# Substitutions in a minibinder against a Micromonospora protein

The target is the mycothiol-dependent maleylpyruvate isomerase metal-binding domain-containing protein from Micromonospora.

Target sequence, possibly a single domain: MACVACYRRSYLDGVAAVAEVCAGYQPADWARTGPCAPWSSLDVLRHLHATAQESVTGHREILRSGPKELMTSAELAAFNARSLVLLPVVAPPVALRSFKAAATRYLRVASAIPDLPSYTFRGRTWDARCSIGVLAVEWHLHAWDLATTVGRAYHPREPALLADAFRGGMAYLDPPAADDWPGLLRAAGRTLRVTHPV

Starting minibinder sequence: MLSDKEREKKRKKGFKKLDKLVAKANKELKKKGLPPITAEDVILDPEYVLKHSKLDKKIAKKLFKQMRKMLRNLN

Every structure and outcome here is a computed prediction, and no binding has been measured.

## Step 1: Arg11 to Ala

Which is predicted to bind more strongly, the Arg11 to Ala variant or the parent sequence, here the starting design?

Prediction: The parent sequence, by far.

Arg11, in the binder's first helix, lies against target Arg64 and Ser65 and hydrogen-bonds to their backbone. Alanine, short and nonpolar, keeps no lasting contact, which probably explains the loss. Arg11 stays.

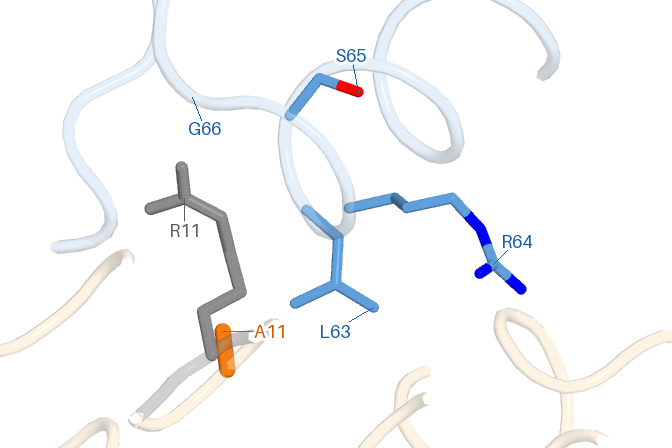
Arg11 to Ala, with the old side chain gray, the new one orange, and target Leu63, Arg64, Ser65 and Gly66 blue. The close-ups each come from a single predicted structure, whose polar contacts are dashed; some don't hold up in repeat predictions, and the text doesn't count them.

## Step 2: Asp41 to Asn

Is it correct to expect Asp41 to Asn to outperform the parent sequence?

Prediction: Incorrect; it underperforms.

Asp41, in the binder's second helix, forms salt bridges with target Arg60 and Arg105. Asparagine, similar in size but neutral, only grazes Arg60, suggesting that charge matters. Binder Leu44 also loses target Arg60, and binder Asp45 its bridge to target Arg105. Asp41 is retained.

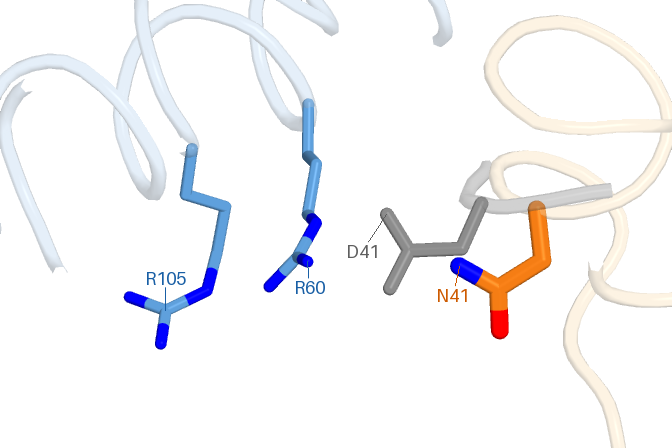
Asp41 to Asn beside target Arg60 and Arg105.

## Step 3: Lys5 to Glu, Asp41 to Glu, Ala60 to Val

Does combining Lys5 to Glu, Asp41 to Glu and Ala60 to Val cost predicted affinity?

Prediction: Yes, affinity is lost.

Binder positions 5 and 60, in the first and fourth helices, make no regular target contact before or after. Binder Glu41 keeps the negative charge yet loses both salt bridges. Side-chain length may therefore matter too, though the combination prevents assigning blame. None is kept.

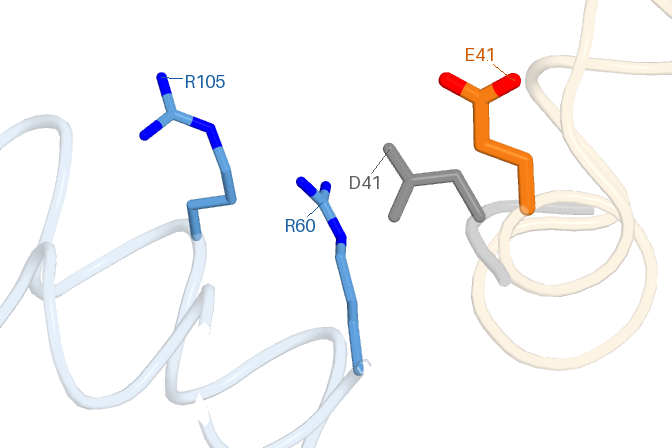
Asp41 to Glu with target Arg60 and Arg105.

## Step 4: Asp41 to Asn, Leu44 to Asn, Leu50 to Lys

Does a variant with Asp41 to Asn, Leu44 to Asn and Leu50 to Lys outperform the parent sequence?

Prediction: No, it underperforms badly.

The binder gives up the charge of Asp41 and the hydrophobic Leu44, which rests against target His59, Arg60, Leu63 and Val109. Its Leu50, in the third helix, has no stable target contact. The variant cannot be placed reliably on the target, so its contacts are unknown. All three are discarded.

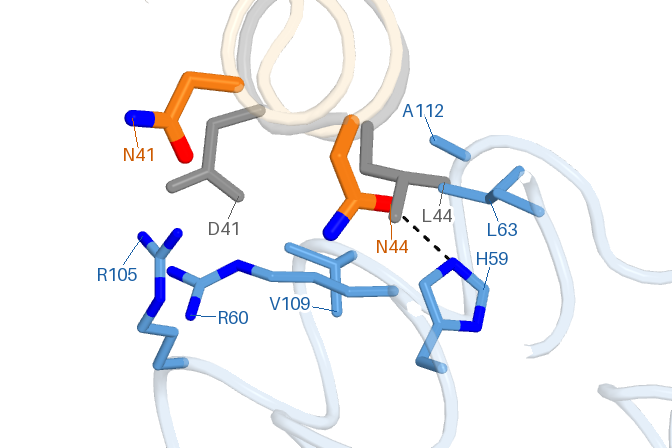
Leu44 to Asn and Asp41 to Asn among target His59, Arg60, Leu63, Arg105 and Val109.

## Step 5: Lys57 to Pro

Rank Lys57 to Pro against the parent sequence: which is expected to bind more strongly?

Prediction: Neither; they look equivalent.

Neither side chain engages the target from this position in the binder's fourth helix. Proline often disrupts helices but appears tolerated here. Lys57 remains.

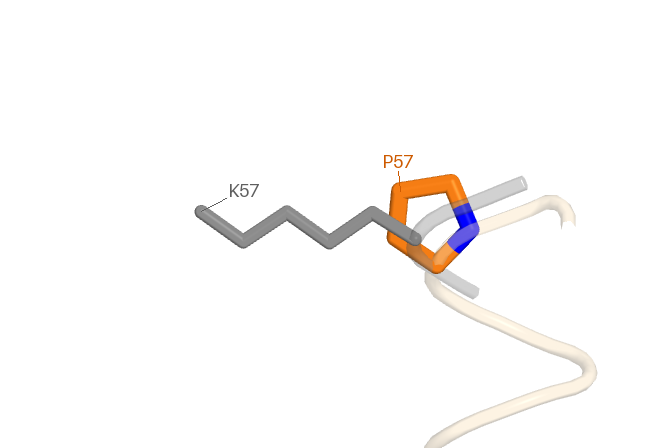
Lys57 to Pro, with no target residue near enough to draw.

## Step 6: Lys13 to Glu

Is it correct to say that Lys13 to Glu beats the parent sequence?

Prediction: Incorrect; performance is on par.

This charge reversal in the binder's first helix probably matters little because neither residue holds a target contact. The parent sequence is unchanged.

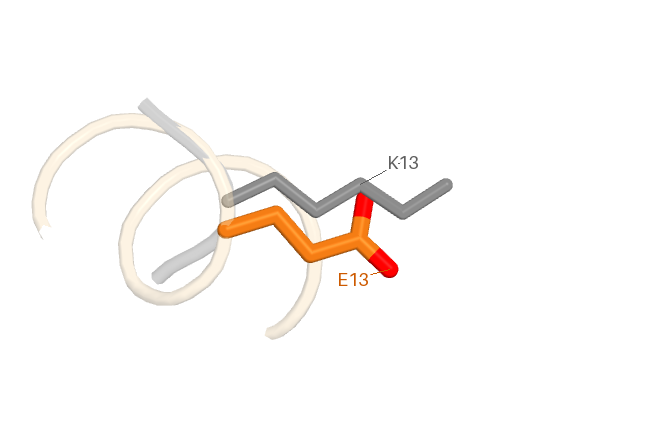
Lys13 to Glu, with no target residue within drawing range.

## Step 7: Thr38 to Ser

Does the Thr38 to Ser variant lose modelled affinity?

Prediction: No, it gains affinity.

The substitution removes a methyl group in the loop before the binder's second helix. Neither residue contacts the target consistently, so the contacts do not explain the gain. Ser38 joins the parent sequence.

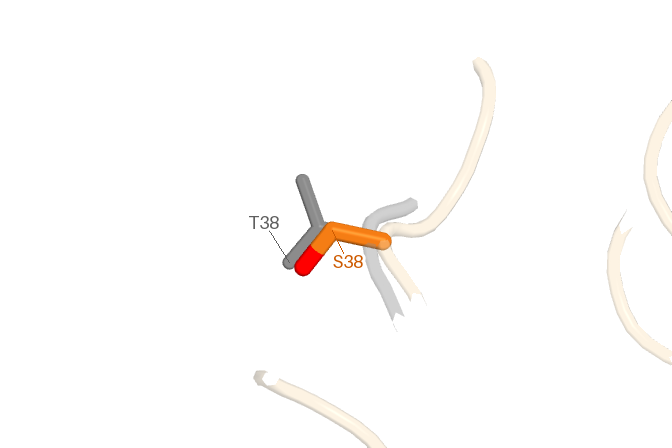
Thr38 to Ser, with no target residue close enough to show.

## Step 8: Arg11 to Gln

Does Arg11 to Gln outperform the updated parent sequence?

Prediction: No, it underperforms.

Binder Gln11 hydrogen-bonds to the backbone of target Leu63, but gives up arginine's hydrogen bonds and packing at target Arg64 and Ser65. Together with alanine's result, this suggests that the site favors arginine's reach and multiple hydrogen-bond donors. Arg11 stays.

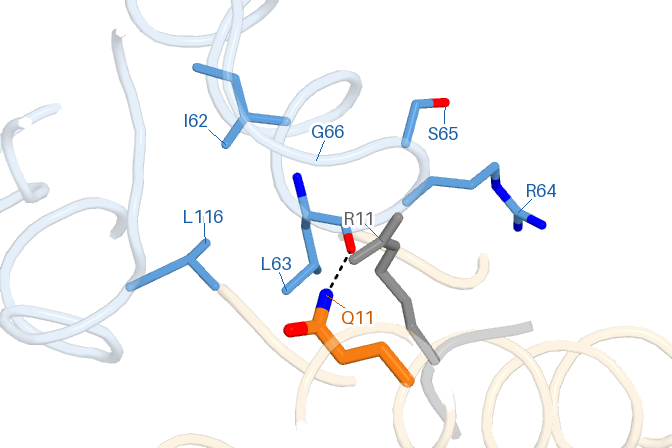
Arg11 to Gln near target Ile62, Leu63, Arg64 and Ser65.

## Step 9: Glu40 to Asp

Which is predicted to bind more strongly, Glu40 to Asp or the parent sequence?

Prediction: The parent sequence, by a wide margin.

Glu40, in the binder's second helix, lies across target Arg60 and Leu63 and pairs with Arg64. The shorter aspartate bridges both arginines but leaves Leu63. Meanwhile, binder Asp41 loses both salt bridges, and binder Leu44 loses target His59 while gaining a backbone hydrogen bond to target Arg108. The new contacts apparently cannot repay these losses, and Glu40 is retained.

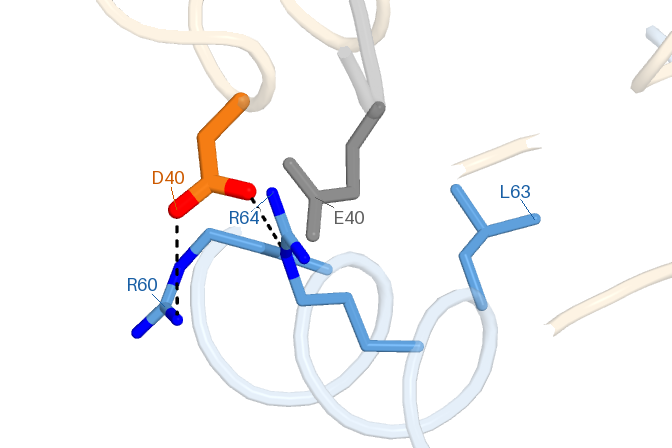
Glu40 to Asp with target Arg60, Leu63 and Arg64.

## Step 10: Leu71 to Val, Asn73 to Asp, Asn75 to Thr

Is it correct that Leu71 to Val, Asn73 to Asp and Asn75 to Thr together outperform the parent sequence?

Prediction: Correct; the variant outperforms it.

In the binder's fourth helix, Val71 keeps leucine's contact with target Ile113, and position 73 remains unengaged. At the binder's end, Thr75 rests on target Asp115, whereas asparagine only brushes Ile113. Binder Arg11 also trades its backbone hydrogen bond at target Arg64 for bonds at Ile62 and Leu63. No single substitution can be credited, and all three are carried forward.

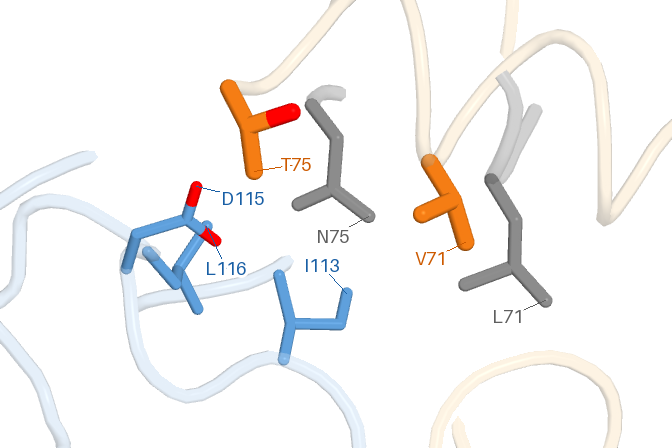
Asn75 to Thr and Leu71 to Val beside target Ile113, Asp115 and Leu116.

## Step 11: Glu8 to Val

Does Glu8 to Val lower the computed affinity?

Prediction: Yes, affinity falls.

Glu8, in the binder's first helix, only skims target Ser65. Valine holds no contact, and binder Arg11 loses its hydrogen bond to the backbone of target Ile62. Glu8 may help position Arg11, a helical turn away, and it is kept.

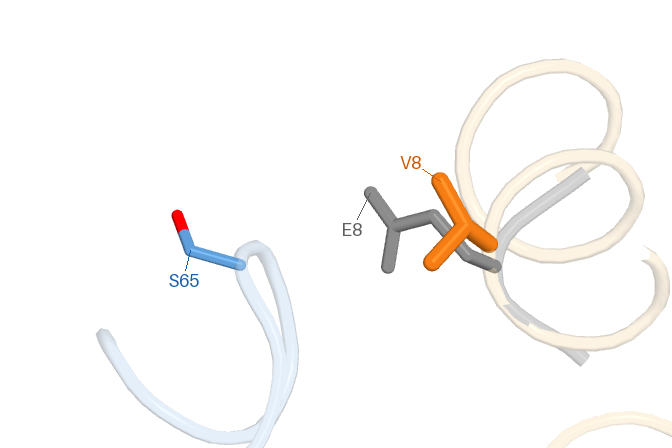
Glu8 to Val next to target Ser65.

## Step 12: Leu44 to Asn

Does Leu44 to Asn alone outperform the parent sequence?

Prediction: No, it falls far behind.

In the binder's second helix, Asn44 hydrogen-bonds to target His59 and still meets Val109, but lacks leucine's packing against His59, Arg60 and Leu63. Target Arg60 switches its salt bridge from binder Asp41 to Glu40, while binder Arg11 loses its bond to target Ile62 and binder Asp45 its packing against target Arg108. A polar group seems a poor exchange for hydrophobic bulk here. Leu44 stays.

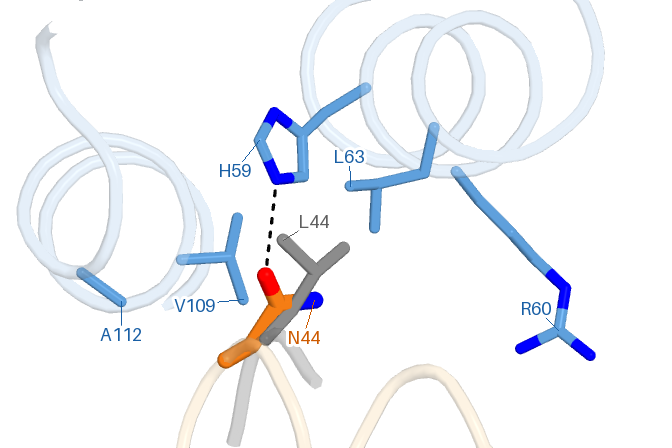
Leu44 to Asn among target His59, Arg60, Leu63 and Val109.

## Step 13: Glu40 to Asp, Val42 to Ile, Thr75 to Asn

Rank the variant with Glu40 to Asp, Val42 to Ile and Thr75 to Asn against the parent sequence: which is expected to bind more strongly?

Prediction: The parent sequence, by far.

Before substitution, binder Glu40 engages target Arg60, Leu63 and Arg64, binder Thr75 meets target Asp115, and binder Val42, in the second helix, has no lasting target partner. The variant's placement is too uncertain to read contacts from. Asp40 is a plausible cause, given step 9, but is not isolated here. None is adopted.

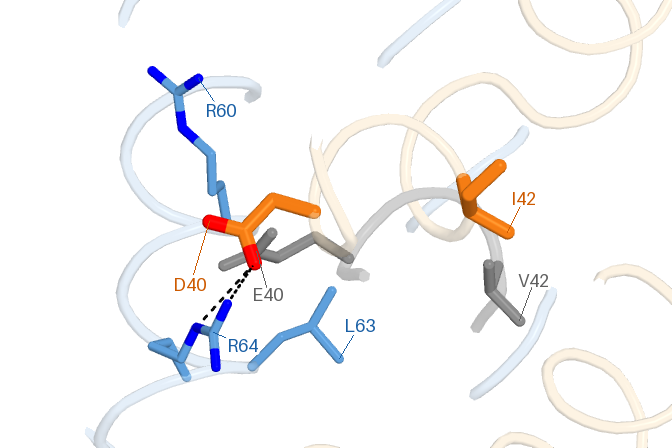
Glu40 to Asp and Val42 to Ile with target Arg60, Leu63 and Arg64.

## Step 14: Ile43 to Val

Is it correct to expect Ile43 to Val to outperform the parent sequence?

Prediction: Correct; it comes out ahead.

Both side chains sit against target Leu63 from the binder's second helix, and binder Asp45 loses its packing against target Arg108. The smaller valine may fit more comfortably, but the contacts offer no clear explanation. Val43 joins the parent sequence.

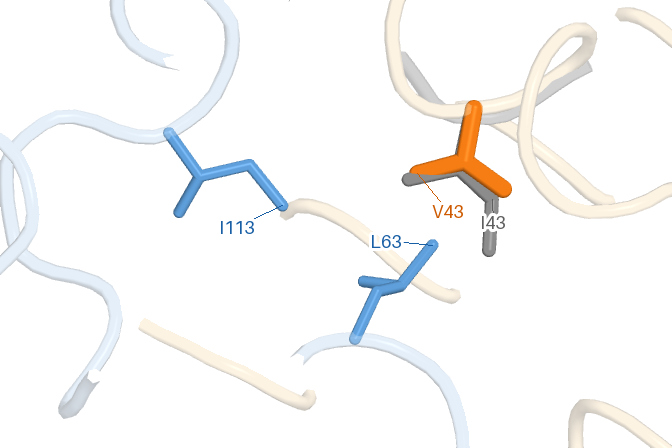
Ile43 to Val near target Leu63 and Ile113.

## Step 15: Glu40 to Asp, Asp41 to Glu, Leu74 to Ile

Does combining Glu40 to Asp, Asp41 to Glu and Leu74 to Ile cost predicted affinity?

Prediction: Yes, affinity is lost.

Binder Asp40 keeps target Arg60 and Arg64 but loses Leu63, and binder Glu41 again forms neither salt bridge. In the binder's fourth helix, Ile74 settles against target Leu116, where leucine only grazes Leu63, Leu116 and Pro117. Binder Asp45 gains contact with target Val109. Charge is unchanged, so the placement of the acids may be responsible, although the effects cannot be separated. The parent sequence stands.

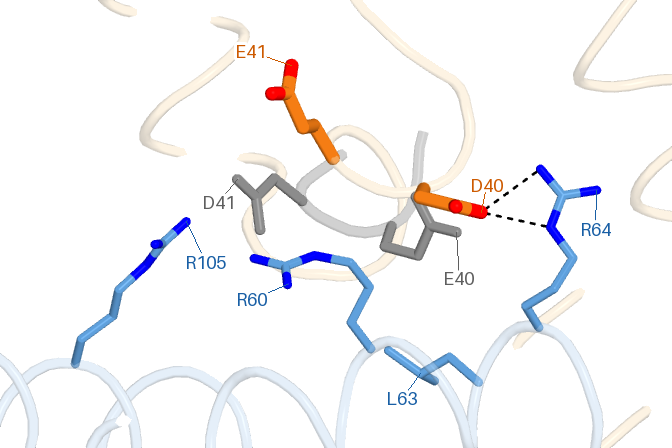
Glu40 to Asp and Asp41 to Glu beside target Arg60, Leu63, Arg64 and Arg105.

## The resulting design and what the target wants

The best design carries Thr38 to Ser, Ile43 to Val, Leu71 to Val, Asn73 to Asp and Asn75 to Thr. It is predicted to bind far better than the start, with a confidently modelled interface.

Final sequence: MLSDKEREKKRKKGFKKLDKLVAKANKELKKKGLPPISAEDVVLDPEYVLKHSKLDKKIAKKLFKQMRKMVRDLT

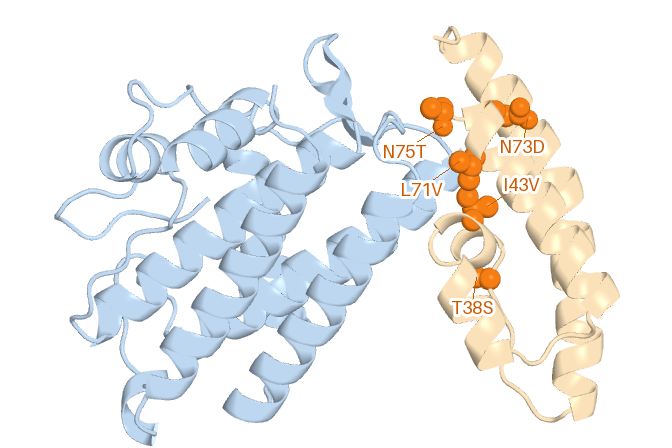
The final complex, with the target pale blue, the binder pale orange and side chains that differ from the start as orange spheres.

The predictions favor hydrophobic packing around target Leu63, supplied by binder Phe15, Val43 and Leu44, with acids facing the nearby arginines. Binder Asp19 and Glu40 pair with target Arg64, binder Asp41 with target Arg60 and Arg105, and binder Asp45 with target Arg105 and Arg108. Binder Arg11 hydrogen-bonds to the target backbone, while binder Arg7, Val71 and Thr75 meet target Pro117, Ile113 and Asp115, respectively. The roles of binder Arg7, Phe15, Asp19 and Asp45 rest on modelled contacts alone.

In the binder, the predictions favor a long hydrogen-bond donor at 11, the longer acid at 40, the shorter acid at 41, a small branched side chain at 43 and hydrophobic bulk at 44. They also favor Glu8 and Ser38, despite little or no target contact. They argue against shortening Arg11, neutralizing Asp41, making Leu44 polar, or treating aspartate and glutamate as interchangeable.